# Editing a nanobody against an Sm domain-containing protein

The target was an Sm domain-containing protein from Tubulinosematidae.

Target sequence: MPATNIFESFINKEISVKTQDTMYYGKLISIDGYLNCILENSTIVFNNNELKEDVLFIKGASIDHISIK

Starting nanobody, numbered sequentially and serving as the first template: QVQLQESGGGLVQPGGSLRLSCAASGRSFSDYGMSWFRQAPGKEREFVAVAISEGGPKFYADSVQGRFTVSRDDAKNTVYLQMNSLKPEDTAVYYCAIARLGGGRLTVEYWGQGTQVTVSA

Predicted structure:
């Protein structure tokens, strides 16, 4: 059984990230030991608005939960 | 000697709920991620959920997001999985897994023996 790295299940996958007031959607490119995330081709949803970004950094301390889409 | 004891599995009808528990012993795991995996017959074991720390970030597989909630009680060295709105596709052996965060990885170091969850009419 190869060693199981839980973050491998998320890398290069479409994910959703929930923070206090914002949902982020995009492809997870990297996650570090502080849970800081870099997403590619992202959609940001907040206050009934939707924004697109090519590359997005999300500070790990602000994350409530992450899900694989 | 580390031991993981899962409980709470069983037979439930679709739409029902179950709460799984995994009590760890032998050492404290407050500095570890506490997680759940599952394996359905004929399929590979798949990630379900992890609580990185008590009160900290939680990660979910898409198939369970919104229906399952992972939580932990570090004073009891225990991780829980509240499973709501269960579907036949959730039928599997559920495994507790304890993982170390380091070097940008969350690596499983200990596995439980598993508890069967069966969702059937």
């Amino acid at each position: 059984m190869p060693a199981t790295n839980i973050f491998e299940s998320f890398i290069n996958k479409e994910i959703s990230v929930k923070t206090q007031d914002t949902m982020y959607y995009g492809k997870l490119i990297s996650i570090d030991g502080y849970l800081n995330c870099i997403l590619e081709n992202s959609t940001i949803v907040f206050n009934n608005n939707e924004l697109k970004e090519d590359v997005l950094f999300i500070k790990g301390a602000s994350i409530d939960h992450i899900s694989i889409k | 000697q580390v031991q993981l004891q899962e409980s709470g599995g069983g037979l439930v009808q679709p739409g029902g709920s179950l709460r799984l528990s995994c009590a760890a012993s032998g050492r404290s795991f407050s500095d570890y991620g506490m997680s759940w995996f599952r394996q359905a017959p004929g399929k590979e074991r798949e990630f379900v959920a992890v609580a990185i720390s008590e009160g900290g970030p939680k990660f979910y597989a898409d198939s369970v997001q919104g229906r399952f909630t992972v939580s932990r009680d570090d004073a009891k060295n225990t991780v829980y999985l509240q499973m709501n709105s269960l579907k036949p596709e959730d039928t599997a052996v559920y495994y507790c897994a304890i993982a170390r965060l380091g070097g940008g990885r969350l690596t499983v170091e200990y596995w439980g023996q598993g508890t069967q969850v069966t969702v059937s009419a």

All structures and outcomes here were computed rather than measured, and real binding may differ.

## 1. V50I, K58N, R105T and L106I

Due to V50I, K58N, R105T and L106I, the predicted interaction was undermined. Binder V50 and L106 had rested against target I6, R105 against target N5, and the K58 backbone had hydrogen-bonded to target D64 and I66. The candidate could not be placed reliably, leaving the cause unknown.

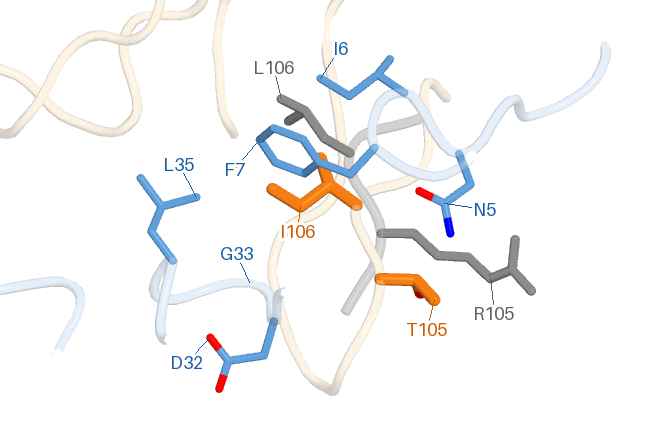
L106I and R105T near target N5, I6 and F7, with old side chains gray, new ones orange and target residues blue. Throughout, dashed lines are the polar contacts of just the one model drawn; some don't hold up in repeat predictions, and the text doesn't count them.

## 2. L101R and G104S

Introducing L101R and G104S into CDR3 increased predicted affinity, and this candidate became the template. Arginine gave up leucine's contact with target F7, while binder I52 gained one. Serine, like glycine, only grazed the target. These contacts did not clearly explain the gain.

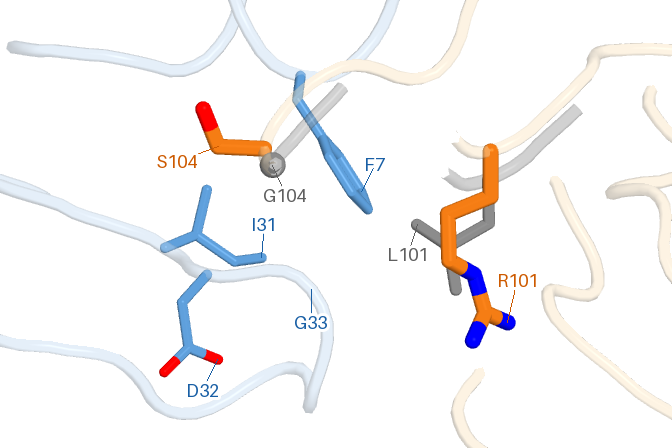
L101R and G104S near target F7, D32 and G33.

## 3. K58R

K58R was predicted to be equivalent to the template and was not kept. This CDR2 position retained its backbone bond to target I66 but lost that to D64, while binder F59 reached target I68. Bonding through the main chain may explain the tolerance.

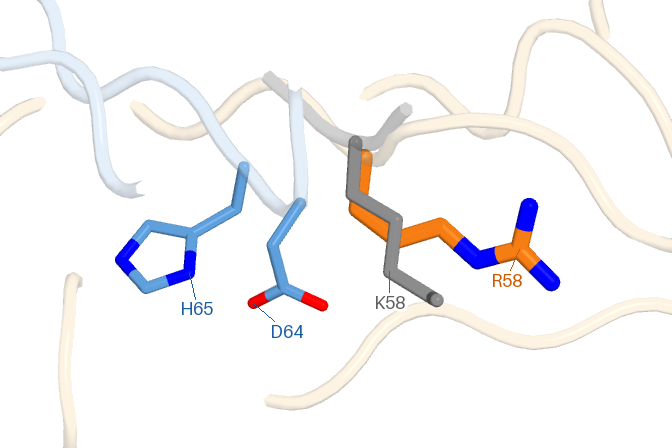
K58R beside target D64 and H65.

## 4. G103R, R105E, L106S and V108I

With G103R, R105E, L106S and V108I, the modelled interaction was severely undermined, and no dependable pose emerged. Binder R105 had formed a salt bridge with target E8, which glutamate might repel, and L106 and V108 had both covered target I6. No single edit could be blamed.

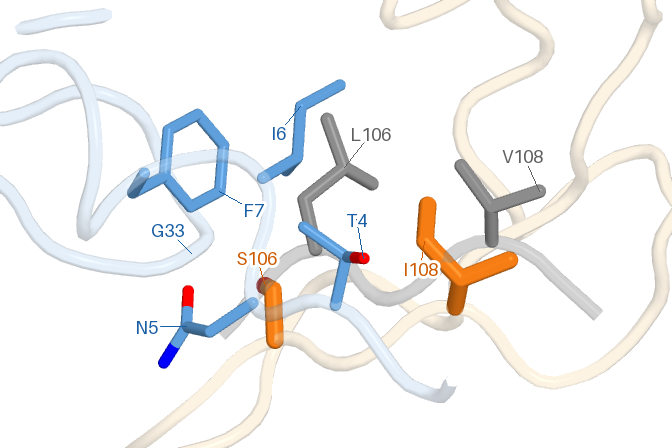
L106S and V108I near target T4, I6 and F7.

## 5. I52K and R105K

Introducing I52K and R105K greatly decreased predicted affinity and left the pose uncertain. R105K preserved the charge facing target E8, whereas I52K put a charge where CDR2 had met the nonpolar target F7 and L35. The latter seemed the likelier cause, though it was not tested alone.

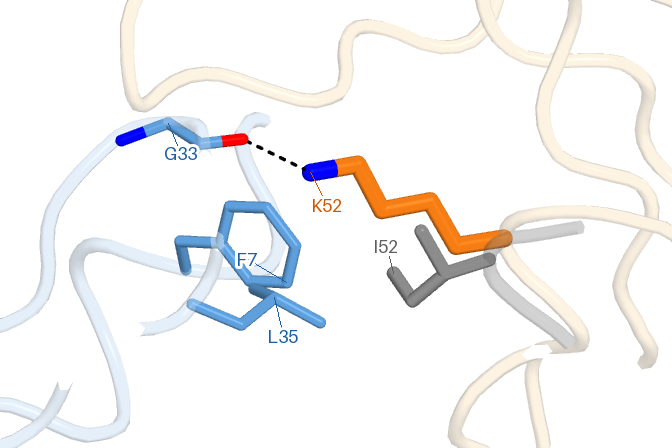
I52K near target F7 and L35.

## 6. F59P, A99S, G103E and L106I

The candidate with F59P, A99S, G103E and L106I was predicted to be weaker than the template. Proline in CDR2 reached target L35 but lost phenylalanine's contacts with target F10 and I31. Binder K58 also lost its bond to target I66, and position 106 its bond to target N5. Proline may have disturbed the strand pairing, but the other edits could have contributed.

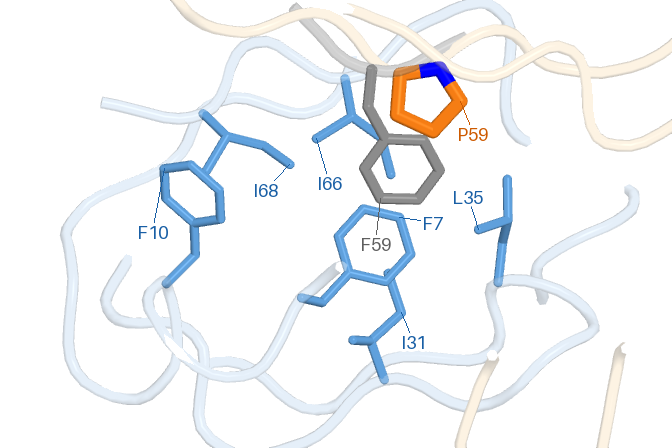
F59P among target F7, F10, I31 and I66.

## 7. D31G

Due to D31G, the predicted interaction was reinforced, and the edit was carried forward. Neither residue at this CDR1 position made lasting contact with the target, so the contacts offered no explanation. Altered loop flexibility or charge remained possible causes.

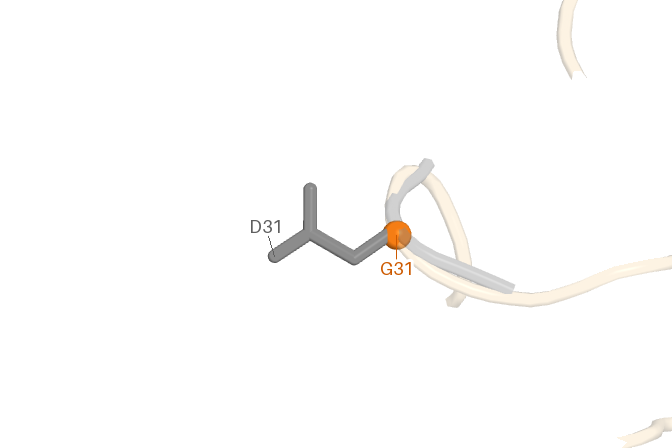
D31G, with no target residue near enough to draw.

## 8. A99Y and L106I

Introducing A99Y and L106I into CDR3 sharply decreased expected affinity, with no trustworthy placement. Binder A99 had lain just within reach of target I6, which L106 also covered. Tyrosine may have crowded that space, although its effect was not separated from that of L106I.

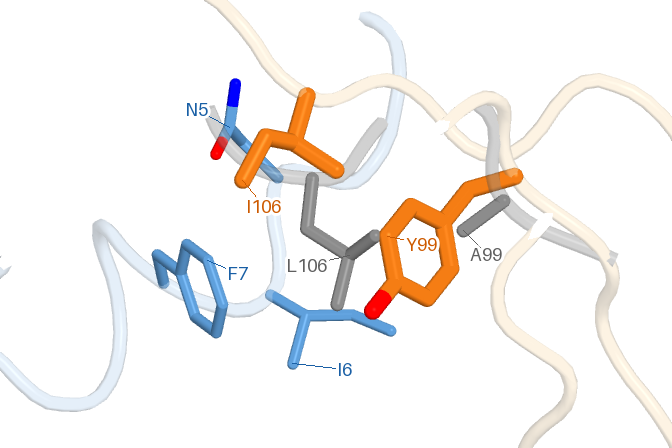
A99Y and L106I, laid onto the template's pose, near target N5, I6 and F7.

## 9. I52S, K58M, L106Y and T107I

Against the template, I52S, K58M, L106Y and T107I gave far weaker predicted binding and an unresolved pose. Serine offered less nonpolar surface to target F7 and L35, and isoleucine lacked the hydroxyl with which binder T107 had bonded to target N5. Either loss, or the other edits, might have mattered.

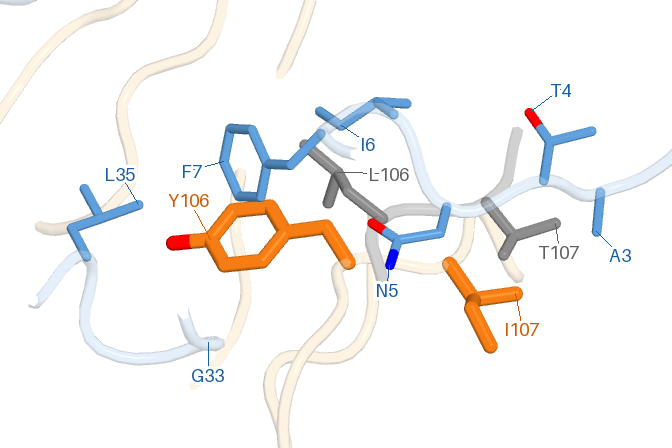
L106Y and T107I near target N5, I6 and F7.

## 10. R101L and R105S

With R101L and R105S, the computed interaction was reinforced, giving a new template. Leucine exchanged arginine's hydrogen bond to the target G33 backbone for packing against target F7 and G33, while serine loosened the contact with target N5. Since the reverse edit at 101 had also accompanied a gain, leucine could not be credited alone.

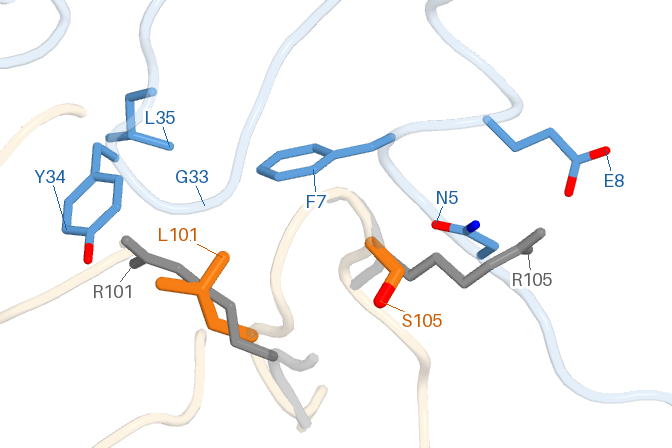
R101L and R105S near target N5, F7 and G33.

## 11. L101G and S105G

Introducing L101G and S105G greatly decreased predicted affinity. Binder position 101 lost its packing against target F7 and G33, and the backbone bond to target G33 moved from binder G103 to G102. Extra glycines may have made an already glycine-rich loop too mobile.

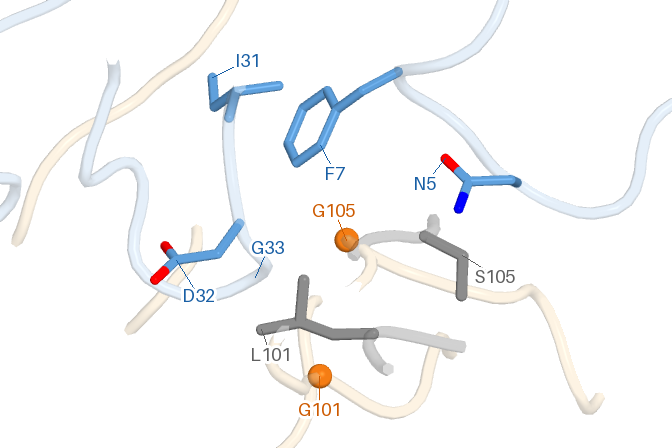
L101G and S105G near target N5, F7 and G33.

## 12. F59V, L101T, G103R and T107H

The candidate with F59V, L101T, G103R and T107H was predicted to be stronger than the template and replaced it. Valine, well suited to strands, gave up target F7 and I31, kept F10, L35 and I66, and added I68. Threonine stayed against target G33, position 103 lost its backbone bond there, and histidine settled against target N5. The gain could be assigned only to the set.

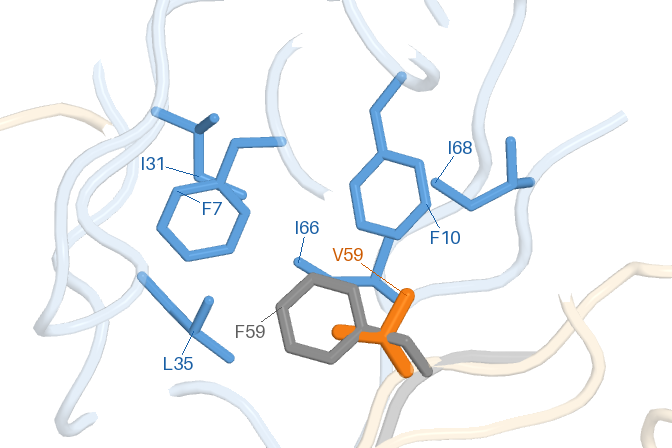
F59V among target F10, L35, I66 and I68.

## 13. K58P

With K58P, the predicted interaction was essentially undisturbed, and the template stayed. Proline, having no amide hydrogen, lost the backbone bond to target D64 but kept that to I66. New packing against target H65 may have compensated.

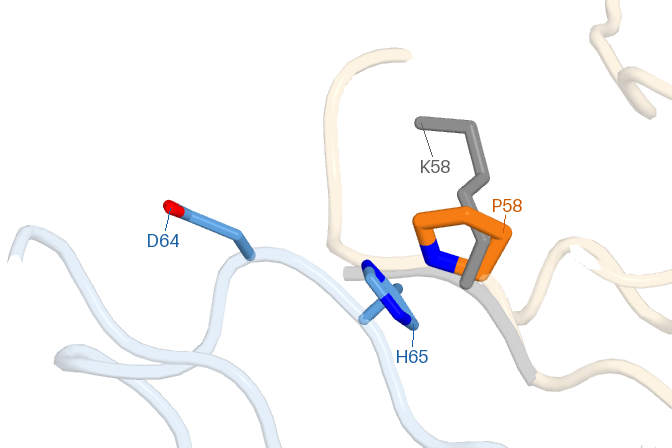
K58P beside target D64 and H65.

## 14. H107T

Introducing H107T left predicted affinity about unchanged, and histidine was retained. Threonine only brushed target A3, T4 and N5, suggesting that histidine's closer contact with target N5 contributed little by itself.

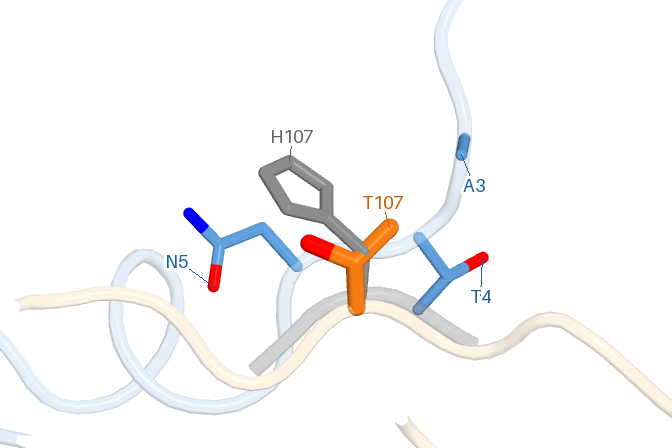
H107T near target A3, T4 and N5.

## 15. G102Y and S105T

Compared with the template, G102Y and S105T gave weaker modelled binding. Threonine drew closer to target N5, but tyrosine found no steady partner where glycine had skimmed target G33. The loop may have needed glycine's backbone freedom at 102.

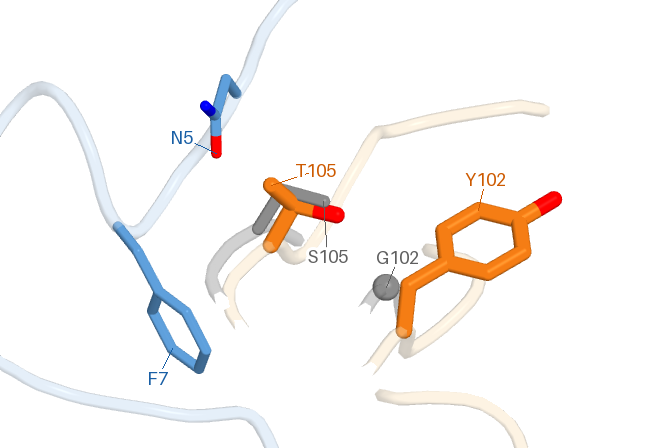
G102Y and S105T with target N5 and F7.

## 16. L106G

After L106G, the predicted interaction was largely undisturbed, and the edit was not adopted. Packing against target I6 and F7 and the bond to target N5 vanished, but the backbone bond to target I6 survived. Binder G102 bonded to target G33 and binder R103 met target Y34, perhaps offsetting the losses.

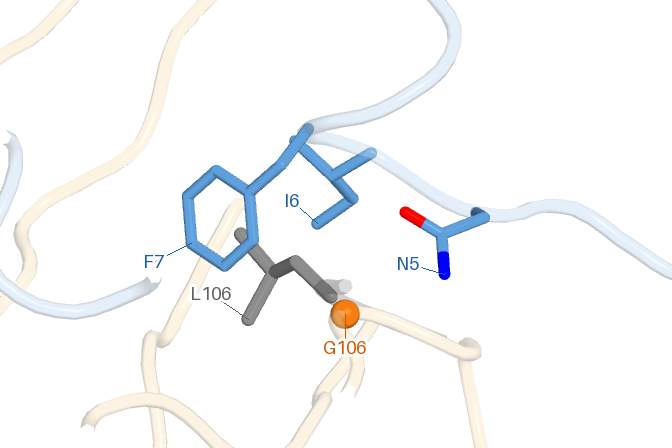
L106G near target N5, I6 and F7.

## 17. I52V and S104W

Introducing I52V and S104W left expected affinity much the same, so neither was kept. Valine preserved the nonpolar contact with target L35. Tryptophan lay against target D32, which serine had only grazed, without evident benefit.

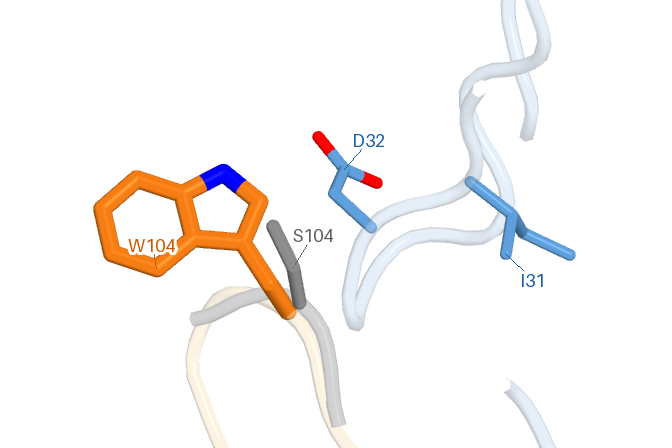
S104W beside target I31 and D32.

## 18. T101F, G102A, L106T and V108Q

The candidate with T101F, G102A, L106T and V108Q was predicted to be far weaker than the template. Phenylalanine reached target F7, but the pose shifted and binder positions 106 and 108 disengaged, backbone bonds included. Framework F37 and F47 also lost target I6. Polar side chains may have suited this nonpolar patch poorly.

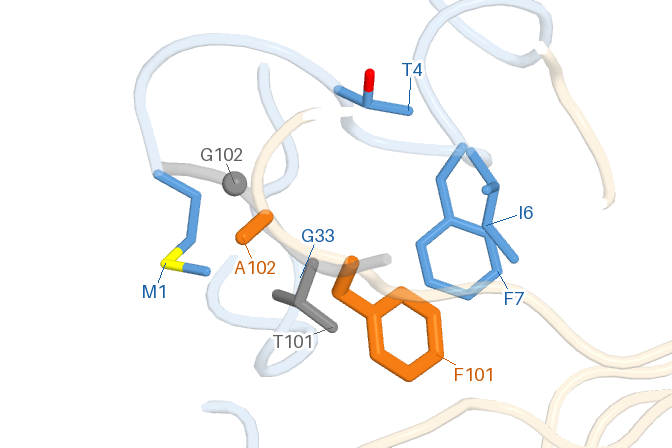
T101F and G102A with target I6, F7 and G33.

## 19. V59W and H107Y

Due to V59W and H107Y, the predicted interaction was severely undermined, with no reliable pose. Valine had fitted among target F10, L35, I66 and I68, and histidine against target N5. Tryptophan may have overfilled a site that had accepted phenylalanine, although H107Y could have contributed.

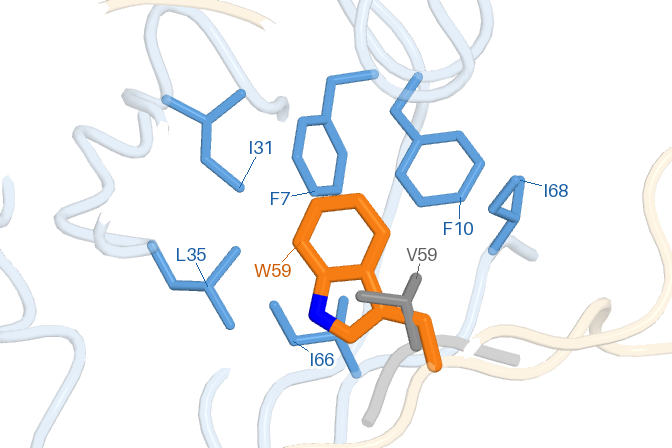
V59W among target F10, L35, I66 and I68.

## The resulting design

Candidate 12 was the best overall, with a confidently modelled interface and far better predicted binding than the start. It carried D31G, F59V, L101T, G103R, G104S, R105S and T107H.

Final sequence: QVQLQESGGGLVQPGGSLRLSCAASGRSFSGYGMSWFRQAPGKEREFVAVAISEGGPKVYADSVQGRFTVSRDDAKNTVYLQMNSLKPEDTAVYYCAIARTGRSSLHVEYWGQGTQVTVSA

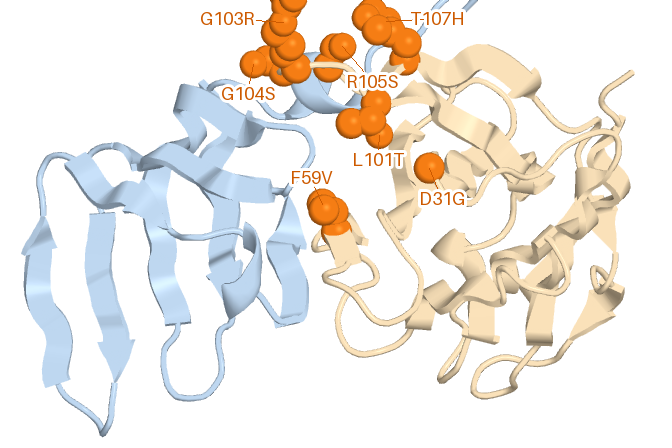
The final complex, with the target pale blue, the binder pale orange and side chains that differ from the start as orange spheres.

## What this target wants from a binder

The predictions favored two stretches of backbone pairing with nonpolar packing between them. Binder K58, Y60 and D62 paired with the target strand at D64, I66 and I68, while binder L106 and V108 paired with target I6 and T4. Binder F37, F47, L106 and V108 surrounded target I6, and binder I52, P57 and V59 covered target L35.

On the binder, the favored side chains were isoleucine or valine at 52, valine or phenylalanine at 59, valine at 108, alanine at 99 and glycine at 102, all inferred from combined edits. Glycine at 31 was the only gain isolated by a single edit. Single edits also showed latitude at 58 and 107, and even glycine served at 106, where backbone pairing persisted.

The predictions argued against charged or polar residues at binder position 52, proline or tryptophan at 59, added bulk at 99 or 102, glycines at both 101 and 105, and replacing 106 and 108 together. Each of these cautions likewise rested on candidates with several edits.